The target is a DUF3509 domain-containing protein, possibly a single domain of it. The site is a patch of helices and adjoining loops, and the binder is a 119-residue nanobody, numbered sequentially along its chain. All structures and changes in binding are computational predictions, unconfirmed by measurement.

Target sequence: MQHIIQVDNTLWALISRLQGKELQTPSRSARFRITTVDANRVVIETGSEDSQLALTRAAFQQTLDYLAGNNHFGQAQAVEISSNHTYEKAGPLCQAARYRAEGKPGRTNITYILPILEQCQAVGIRSTTPNSTWLLP

Starting nanobody: QVQLVESGGGLVQAGGSLRLSCAASGSVFVLLFAGWYRQAPGKQRELVATILSSGGTHYADSVKGRFTISRDNAKNTVYLQMNSLKPEDTAVYYCRHAYLRIKGLEEYWGQGTQVTVSS

Predicted complex (target, then binder):
């Protein structure tokens, strides 16, 4: 069995089918809506119409790279999501997903990337505290 | 621990080319980020080029179109191809690797390699 660890055209097509859908964050305490998907990014709305965030294809790949590279295969090997607005306080998964080539981190994005990957059956999510994630078989 | 070793520096005439290498040894993990930085005498260290695990790259304006960063994951090595070199490219070049592990970000720097471009 192969894990989904590459953001190839097959995975991106699955992500693209989510355009227009509403998903919940890992804790299930908030909702967000997928407004646009193009070849390079997913745009979401997280609240009022002014609360938009772009999730780049690179950020999805960096998330999978972290999970695979640190052996988070299966629920027994879950990692805490540990999201935080303040980069230095965030857990390493959150840091990996928002790291940018310019050397400045982007906005916290992991709480939206993971539910999208969950819908594509790439990851599992534990919604109880502490929220955690792992690669599905 | 990870140790970074730069190579490929030296003396070259203006218009020439050099290829810098940065090889990682020791207990290596998934590379999140690699970059090349340079410091000329009397100046602050500046970013030259970076590459992410996702393949995304970034270049300083002064080197765009002349320099190319790349990596060979099988060899745990990051390269900087430097073409059309100018005297103002003269500097010590440092590589930087960042690895993201369970305990957080671990950054390593090489000791530097001198690049001298004569007119």
């Amino acid at each position: 069995m192969q894990h989904i660890i590459q953001v190839d055209n097959t995975l991106w097509a699955l992500i693209s089918r989510l355009q227009g859908k509403e998903l919940q964050t890992p804790s299930r305490s908030a909702r967000f809506r997928i407004t646009t998907v193009d070849a390079n990014r997913v745009v979401i709305e997280t609240g009022s119409e002014d609360s938009q965030l772009a999730l780049t294809r690179a950020a999805f790949q960096q998330t999978l790279d972290y999970l695979a590279g640190n052996n988070h295969f299966g629920q027994a090997q879950a990692v805490e999501i540990s999201s935080n607005h303040t980069y230095e306080k965030a857990g390493p998964l959150c840091q990996a997903a928002r790291y940018r080539a310019e050397g400045k981190p982007g906005r916290t994005n992991i709480t939206y990337i993971l539910p999208i990957l969950e819908q594509c059956q790439a990851v599992g999510i534990r919604s109880t505290t502490p929220n955690s994630t792992w690669l599905l078989p | 621990q990870v140790q970074l070793v730069e190579s490929g520096g030296g003396l070259v005439q203006a218009g020439g080319s050099l290829r810098l290498s940065c090889a990682a040894s020791g207990s290596v993990f998934v590379l999140l980020f690699a970059g090349w930085y340079r410091q000329a005498p009397g100046k602050q260290r500046e970013l030259v080029a970076t590459i992410l695990s996702s393949g995304g790259t970034h270049y300083a304006d002064s080197v765009k179109g002349r320099f190319t960063i790349s990596r060979d994951n099988a060899k745990n090595t990051v390269y900087l191809q430097m073409n059309s070199l100018k005297p103002e490219d003269t500097a010590v070049y440092y590589c930087r690797h960042a690895y993201l592990r369970i305990k957080g970000l671990e950054e390593y720097w090489g000791q530097g390699t001198q690049v001298t471009v004569s007119s």

At the start, the binder's CDR1 rests V30 on target G69, L32 on A96 and Y99, and F33 on Y99. CDR2 lays L52 and H58 along the target's Y99–E102 loop, while T50, S53 and S54 hydrogen-bond to the target's A101 backbone, D65 and Q62, respectively. In CDR3, L100 lies against target Y66, P92 and A96, and its backbone bonds to N70. Each step mutates the template, the best design so far.

Once S53Y and T57I are made in CDR2, the nanobody is predicted to grip about as tightly as the template. The tyrosine leans on target D65 instead of bonding to it, and either residue at position 57 only grazes target A101. The bond to D65 appears replaceable, and the template stays.

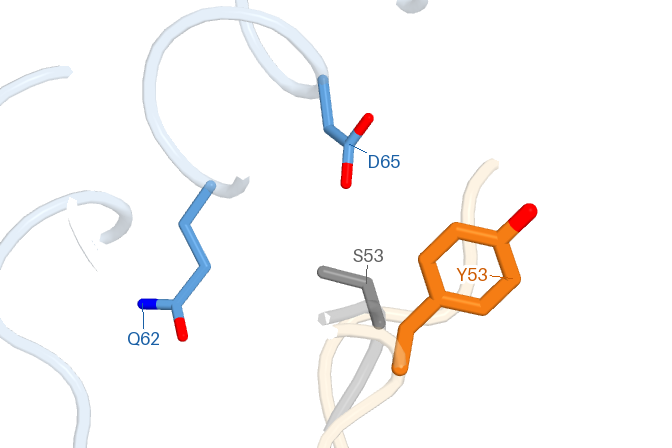
S53Y beside target Q62 and D65, with the old side chain in gray, the new one in orange and target residues in blue. Only one of the repeated predictions is pictured each time, with dashes for its possible hydrogen bonds; the discussion ignores those that don't recur across predictions.

Step 2 combines F29Y and V30S in CDR1, H58Y in CDR2 and E106V in CDR3, and the computed result is probably no real difference in affinity. Binder positions 29 and 106 make no lasting contact. S30 still meets target G69, and Y58 replaces one flat ring with another against target A101 and E102. The template is unchanged.

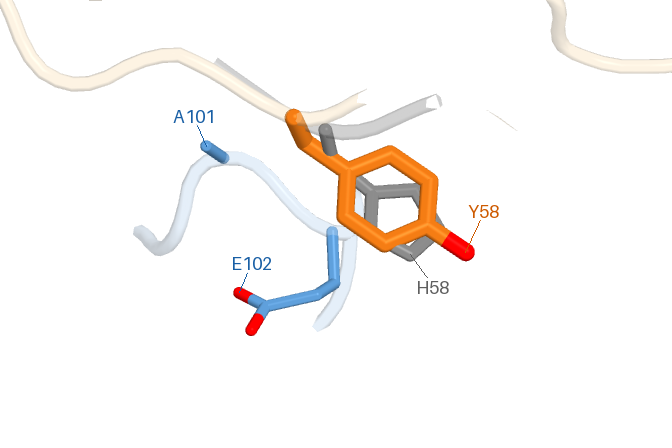
H58Y with target A101 and E102.

The model estimates that L100M and R101T, both in CDR3, boost binding greatly. M100 keeps the leucine's contacts and adds target Q95, while position 101 skims target Y66, N70 and P92 before and after. The flexible, unbranched methionine may fit this surface better, or shedding a long, charged arginine may help the loop settle. Their shares cannot be separated, and both enter the template.

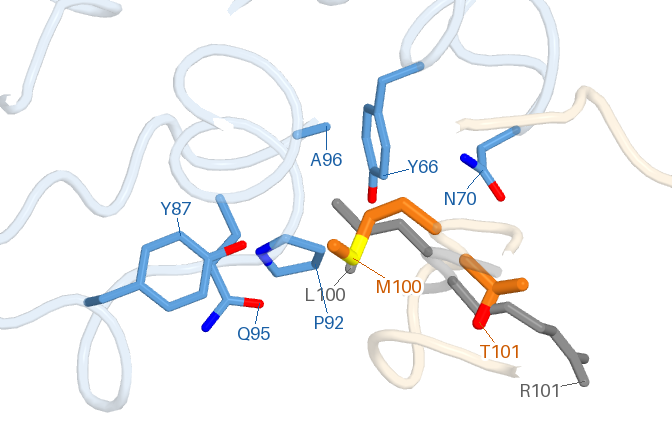
L100M and R101T among target Y66, N70, Y87, P92, Q95 and A96.

With S54W and H58N in CDR2, the predicted hold loosens sharply. The variant cannot be placed on the target with confidence, so its contacts are unknown. In the template, S54 nestles against target A58, Q61 and Q62, where tryptophan may be too bulky, and asparagine removes the ring that covers target A101 and E102. Neither mutation is kept.

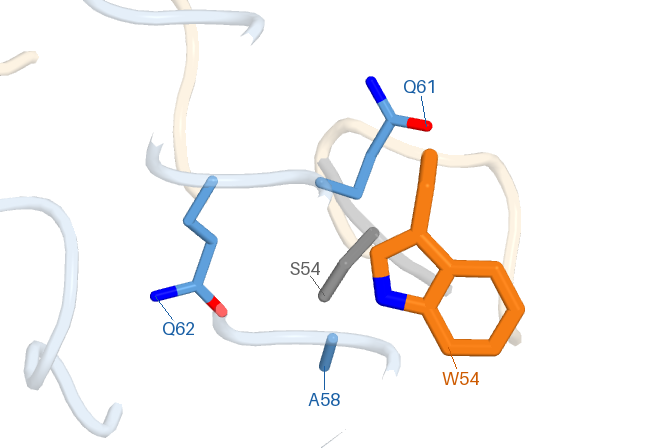
S54W with target A58, Q61 and Q62.

Once M100Y is made, the modelled grip is far looser than the template's. The tyrosine gains a hydrogen bond to target Y87, but the backbone bond to N70 and the contact with P92 disappear, and binder L32 leaves target Y99. A rigid ring seems to unsettle a spot that accommodates leucine or methionine. M100 remains.

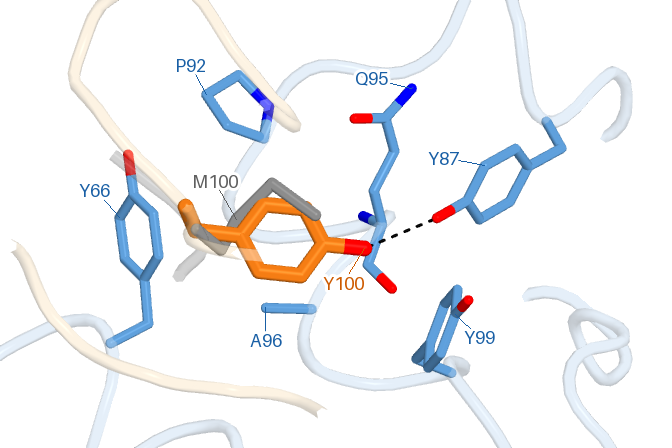
M100Y among target Y66, Y87, P92, Q95, A96 and Y99.

Step 6 introduces V30I and F33Y in CDR1 with L52F and S53E in CDR2, and the prediction is a large loss in affinity. No reliable binding pose emerges. Binder positions 33 and 52 both press on target Y99, so enlarging them may crowd it, and E53 would bring a negative charge near target D65. No single cause can be assigned, and the set is dropped.

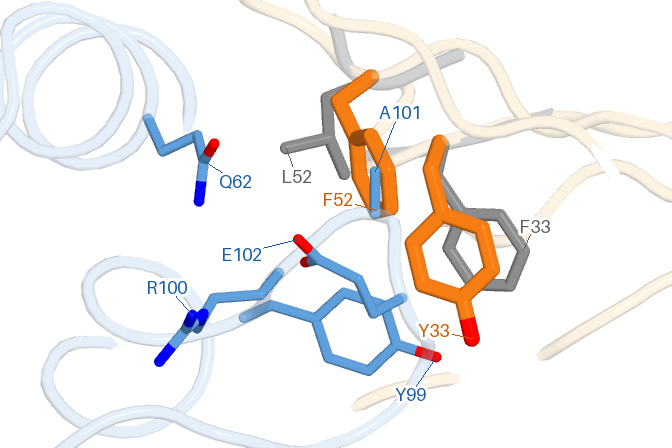
L52F and F33Y laid onto the earlier design's pose, near target Q62, Y99, R100, A101 and E102.

By the model's estimate, L32M and S54F diminish binding greatly. M32 keeps target A96 and reaches Q62 but loses Y99. F54 touches only target Q61, giving up A58 and the hydrogen bond to Q62, and binder L52 slips off target R100. The result again suggests little room for an aromatic at position 54, although M32 may share the cost. The template stands.

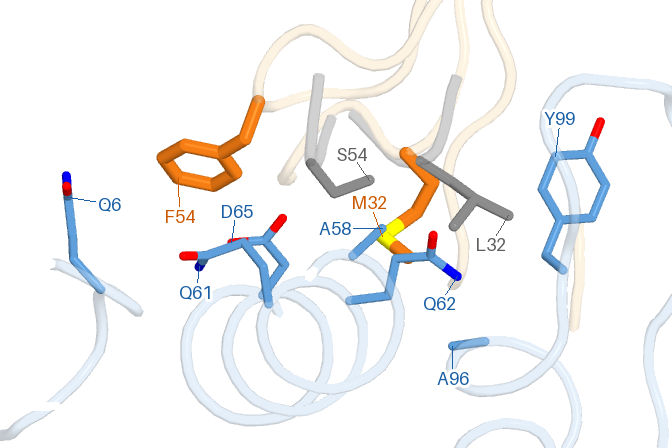
S54F and L32M with target A58, Q61, Q62, D65, A96 and Y99.

When L32G and S53F are present, the hold is expected to loosen greatly. Glycine has no side chain to bury against target A96 and Y99, and F53 rests on D65 without bonding. Binder V30 and S54 also lose packing, despite a new backbone bond from binder I102 to target Y66. Because a similar ring at position 53 is tolerated in step 1, L32G is the likelier cause. Both are discarded.

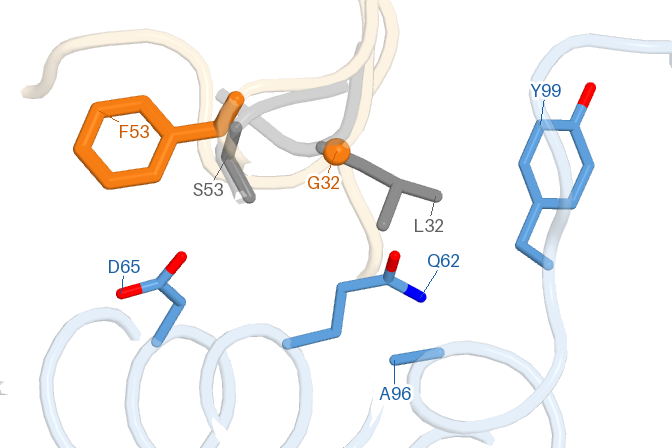
L32G and S53F with target Q62, D65, A96 and Y99.

After H58I in CDR2 and I102W in CDR3, the predicted grip is much weaker than the template's. The model finds no trustworthy placement for this variant. Isoleucine removes the ring at position 58, and tryptophan adds rigid bulk where the binder meets target N70. Either could be responsible, and neither is retained.

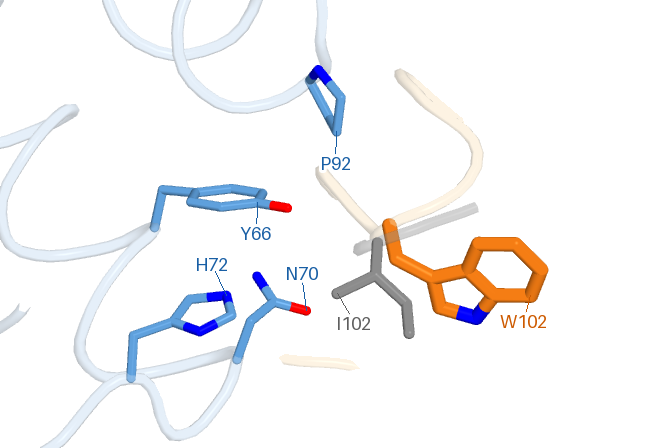
I102W near target Y66, N70, H72 and P92.

For A98V in CDR3, the computed outcome is a large gain in affinity. The alanine has no stable contact, and the valine only brushes target Y99, too little to explain the gain directly. Elsewhere, binder L32 and L52 reach target Q62 and F33 reaches target A101, while V30 leaves D65 and M100 leaves P92 and Q95. The slightly larger hydrophobic side chain may brace the loops and reseat the nanobody. V98 joins the template.

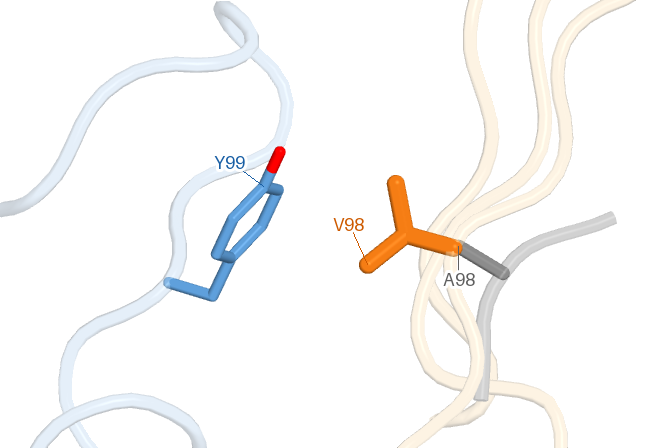
A98V beside target Y99.

Step 11 makes L52M, S54T and T57I in CDR2 and I102R in CDR3, which the model estimates to boost binding plainly. R102 keeps the isoleucine's contacts with target N70, adds hydrogen bonds to Q77 and the backbone of N70 and N71, and lies against H72. A long hydrogen-bond donor is well matched to such a polar loop.

M52 still covers target Y99, R100 and A101 but leaves Q62, T54 keeps the bond to Q62, and I57 remains peripheral. Binder M100 gains packing on target A96, and S53 loses its bond to D65. The arginine is a plausible source of the gain but is not tested alone. All four mutations are carried forward.

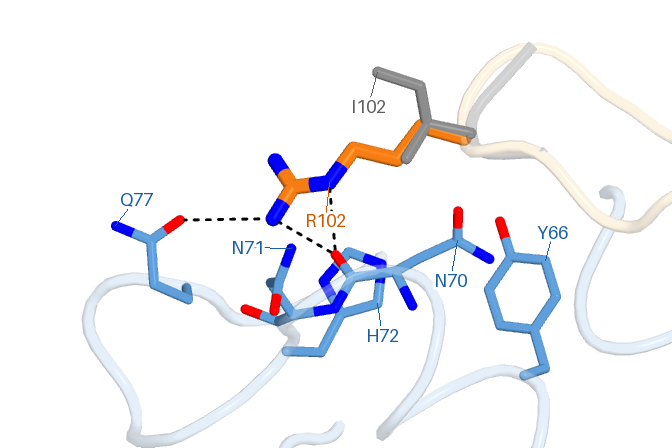
I102R with target Y66, N70, N71, H72 and Q77.

With the reversion I57T, the predicted hold stays about the same. Both side chains merely skim target A101, so I57 probably contributes little to the preceding gain. Binder T54 loses its bond to target Q62 at no evident cost. The template keeps I57.

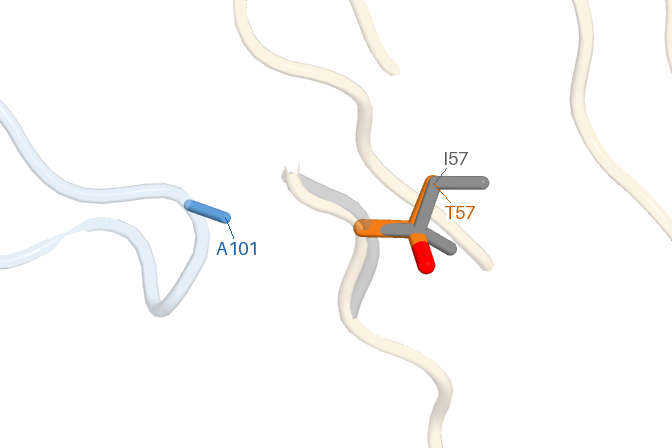
I57T beside target A101.

Once L32V is made in CDR1, the nanobody is predicted to grip far more loosely. Leucine spans target Q62, A96 and Y99, whereas valine, one carbon shorter, scarcely reaches Y99. A new contact between binder M100 and target Q62 does not compensate. This single mutation suggests that leucine's reach is needed to fill the space, and L32 stays.

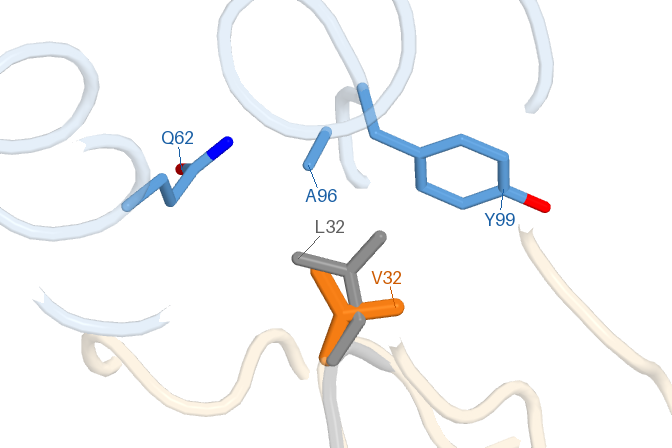
L32V with target Q62, A96 and Y99.

Step 14 brings together V30T, M52Q, M100F and R102P, across all three CDRs, and the model points to a large loss in affinity. The pose is too uncertain to assign contacts. Proline lacks both the arginine's donor groups and a backbone NH, F100 again puts a ring at that position, and T30 and Q52 make hydrophobic contact points more polar. The effects cannot be separated, and none of the mutations is adopted.

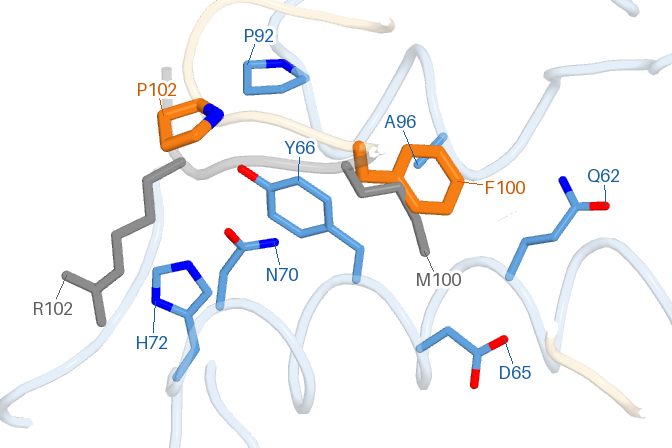
M100F and R102P near target Q62, D65, Y66, N70, H72, P92 and A96.

The model estimates that F33E and H58Y plainly diminish binding. E33 still touches target Y99 and A101 and adds hydrogen bonds to Y99 and the E102 backbone, while binder L47 reaches target E102. However, Y58 loses target A101, binder T50 loses its bond to that residue, and L32 and M52 leave target A96 and R100, respectively. Since H58Y is tolerated in step 2, the likelier problem is replacing a hydrophobic ring with a charge near the target's acidic E102. The template is unchanged.

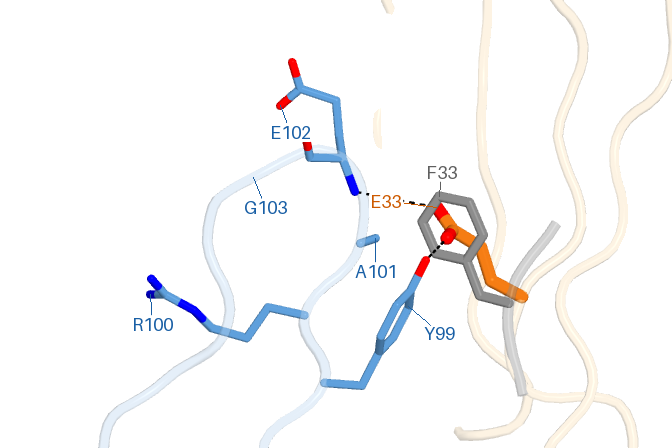
F33E along the target loop of Y99, R100, A101, E102 and G103.

With L32V and T101M together, the computed hold loosens greatly. V32 only grazes target Q62 and Y99, and M101 lacks the threonine's backbone bond to target Y66. Binder R102 takes up a bond to Y66 and M100 reaches Q62, but R102 loses N71 and H72, and T54 loses its bond to Q62. L32V alone already gives a large predicted loss, so the effect of T101M is unresolved. Neither is kept.

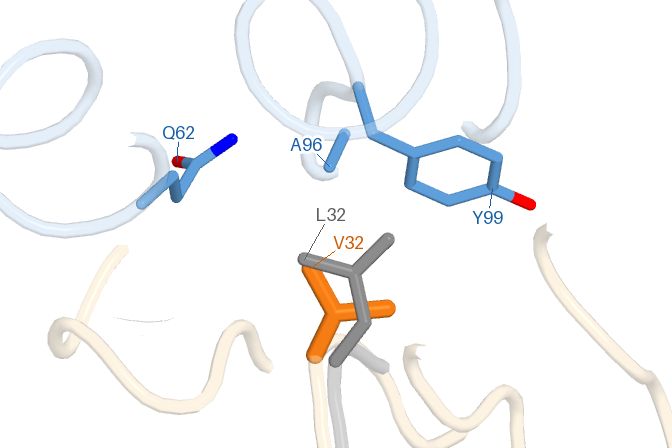
L32V alongside target Q62, A96 and Y99.

The best design overall is the step 11 variant, carrying L52M, S54T, T57I, A98V, L100M, R101T and I102R. It is predicted to bind far better than the starting nanobody, with a confidently modelled interface.

Final nanobody: QVQLVESGGGLVQAGGSLRLSCAASGSVFVLLFAGWYRQAPGKQRELVATIMSTGGIHYADSVKGRFTISRDNAKNTVYLQMNSLKPEDTAVYYCRHVYMTRKGLEEYWGQGTQVTVSS

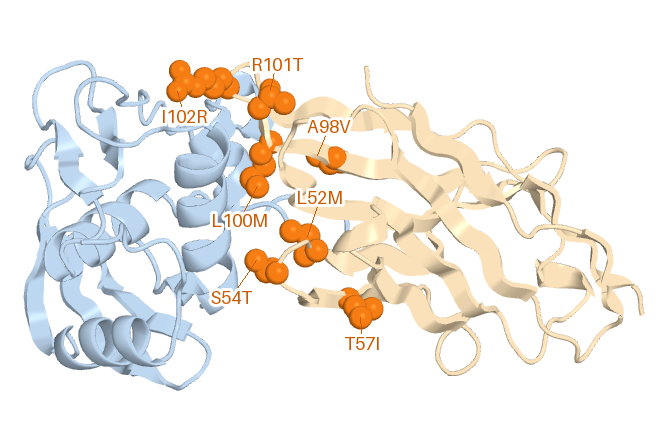
The whole final complex, with the target in pale blue, the binder in pale orange and side chains that differ from the start as orange spheres.

The predictions favor close hydrophobic packing around target Y99 and A96. Binder L32, F33, M52, V98, M100 and L105 supply it, with R96 hydrogen-bonding to Y99. The best-supported choices are leucine at 32, valine at 98 and a flexible, nonaromatic side chain at 100. Around this core, the models favor a small hydroxyl-bearing residue at binder position 54 facing target Q62, a ring at 58 over target A101 and E102, threonine at 101, and arginine at 102 reaching target N70–H72 and Q77. These preferences are less certain because they come from combined mutations.

Binder positions 29, 30, 53, 57 and 106 appear to tolerate some change. The predictions argue against shortening L32, placing aromatics at 54 or 100, or putting an acid at 33, even when the replacement offers a new hydrogen bond.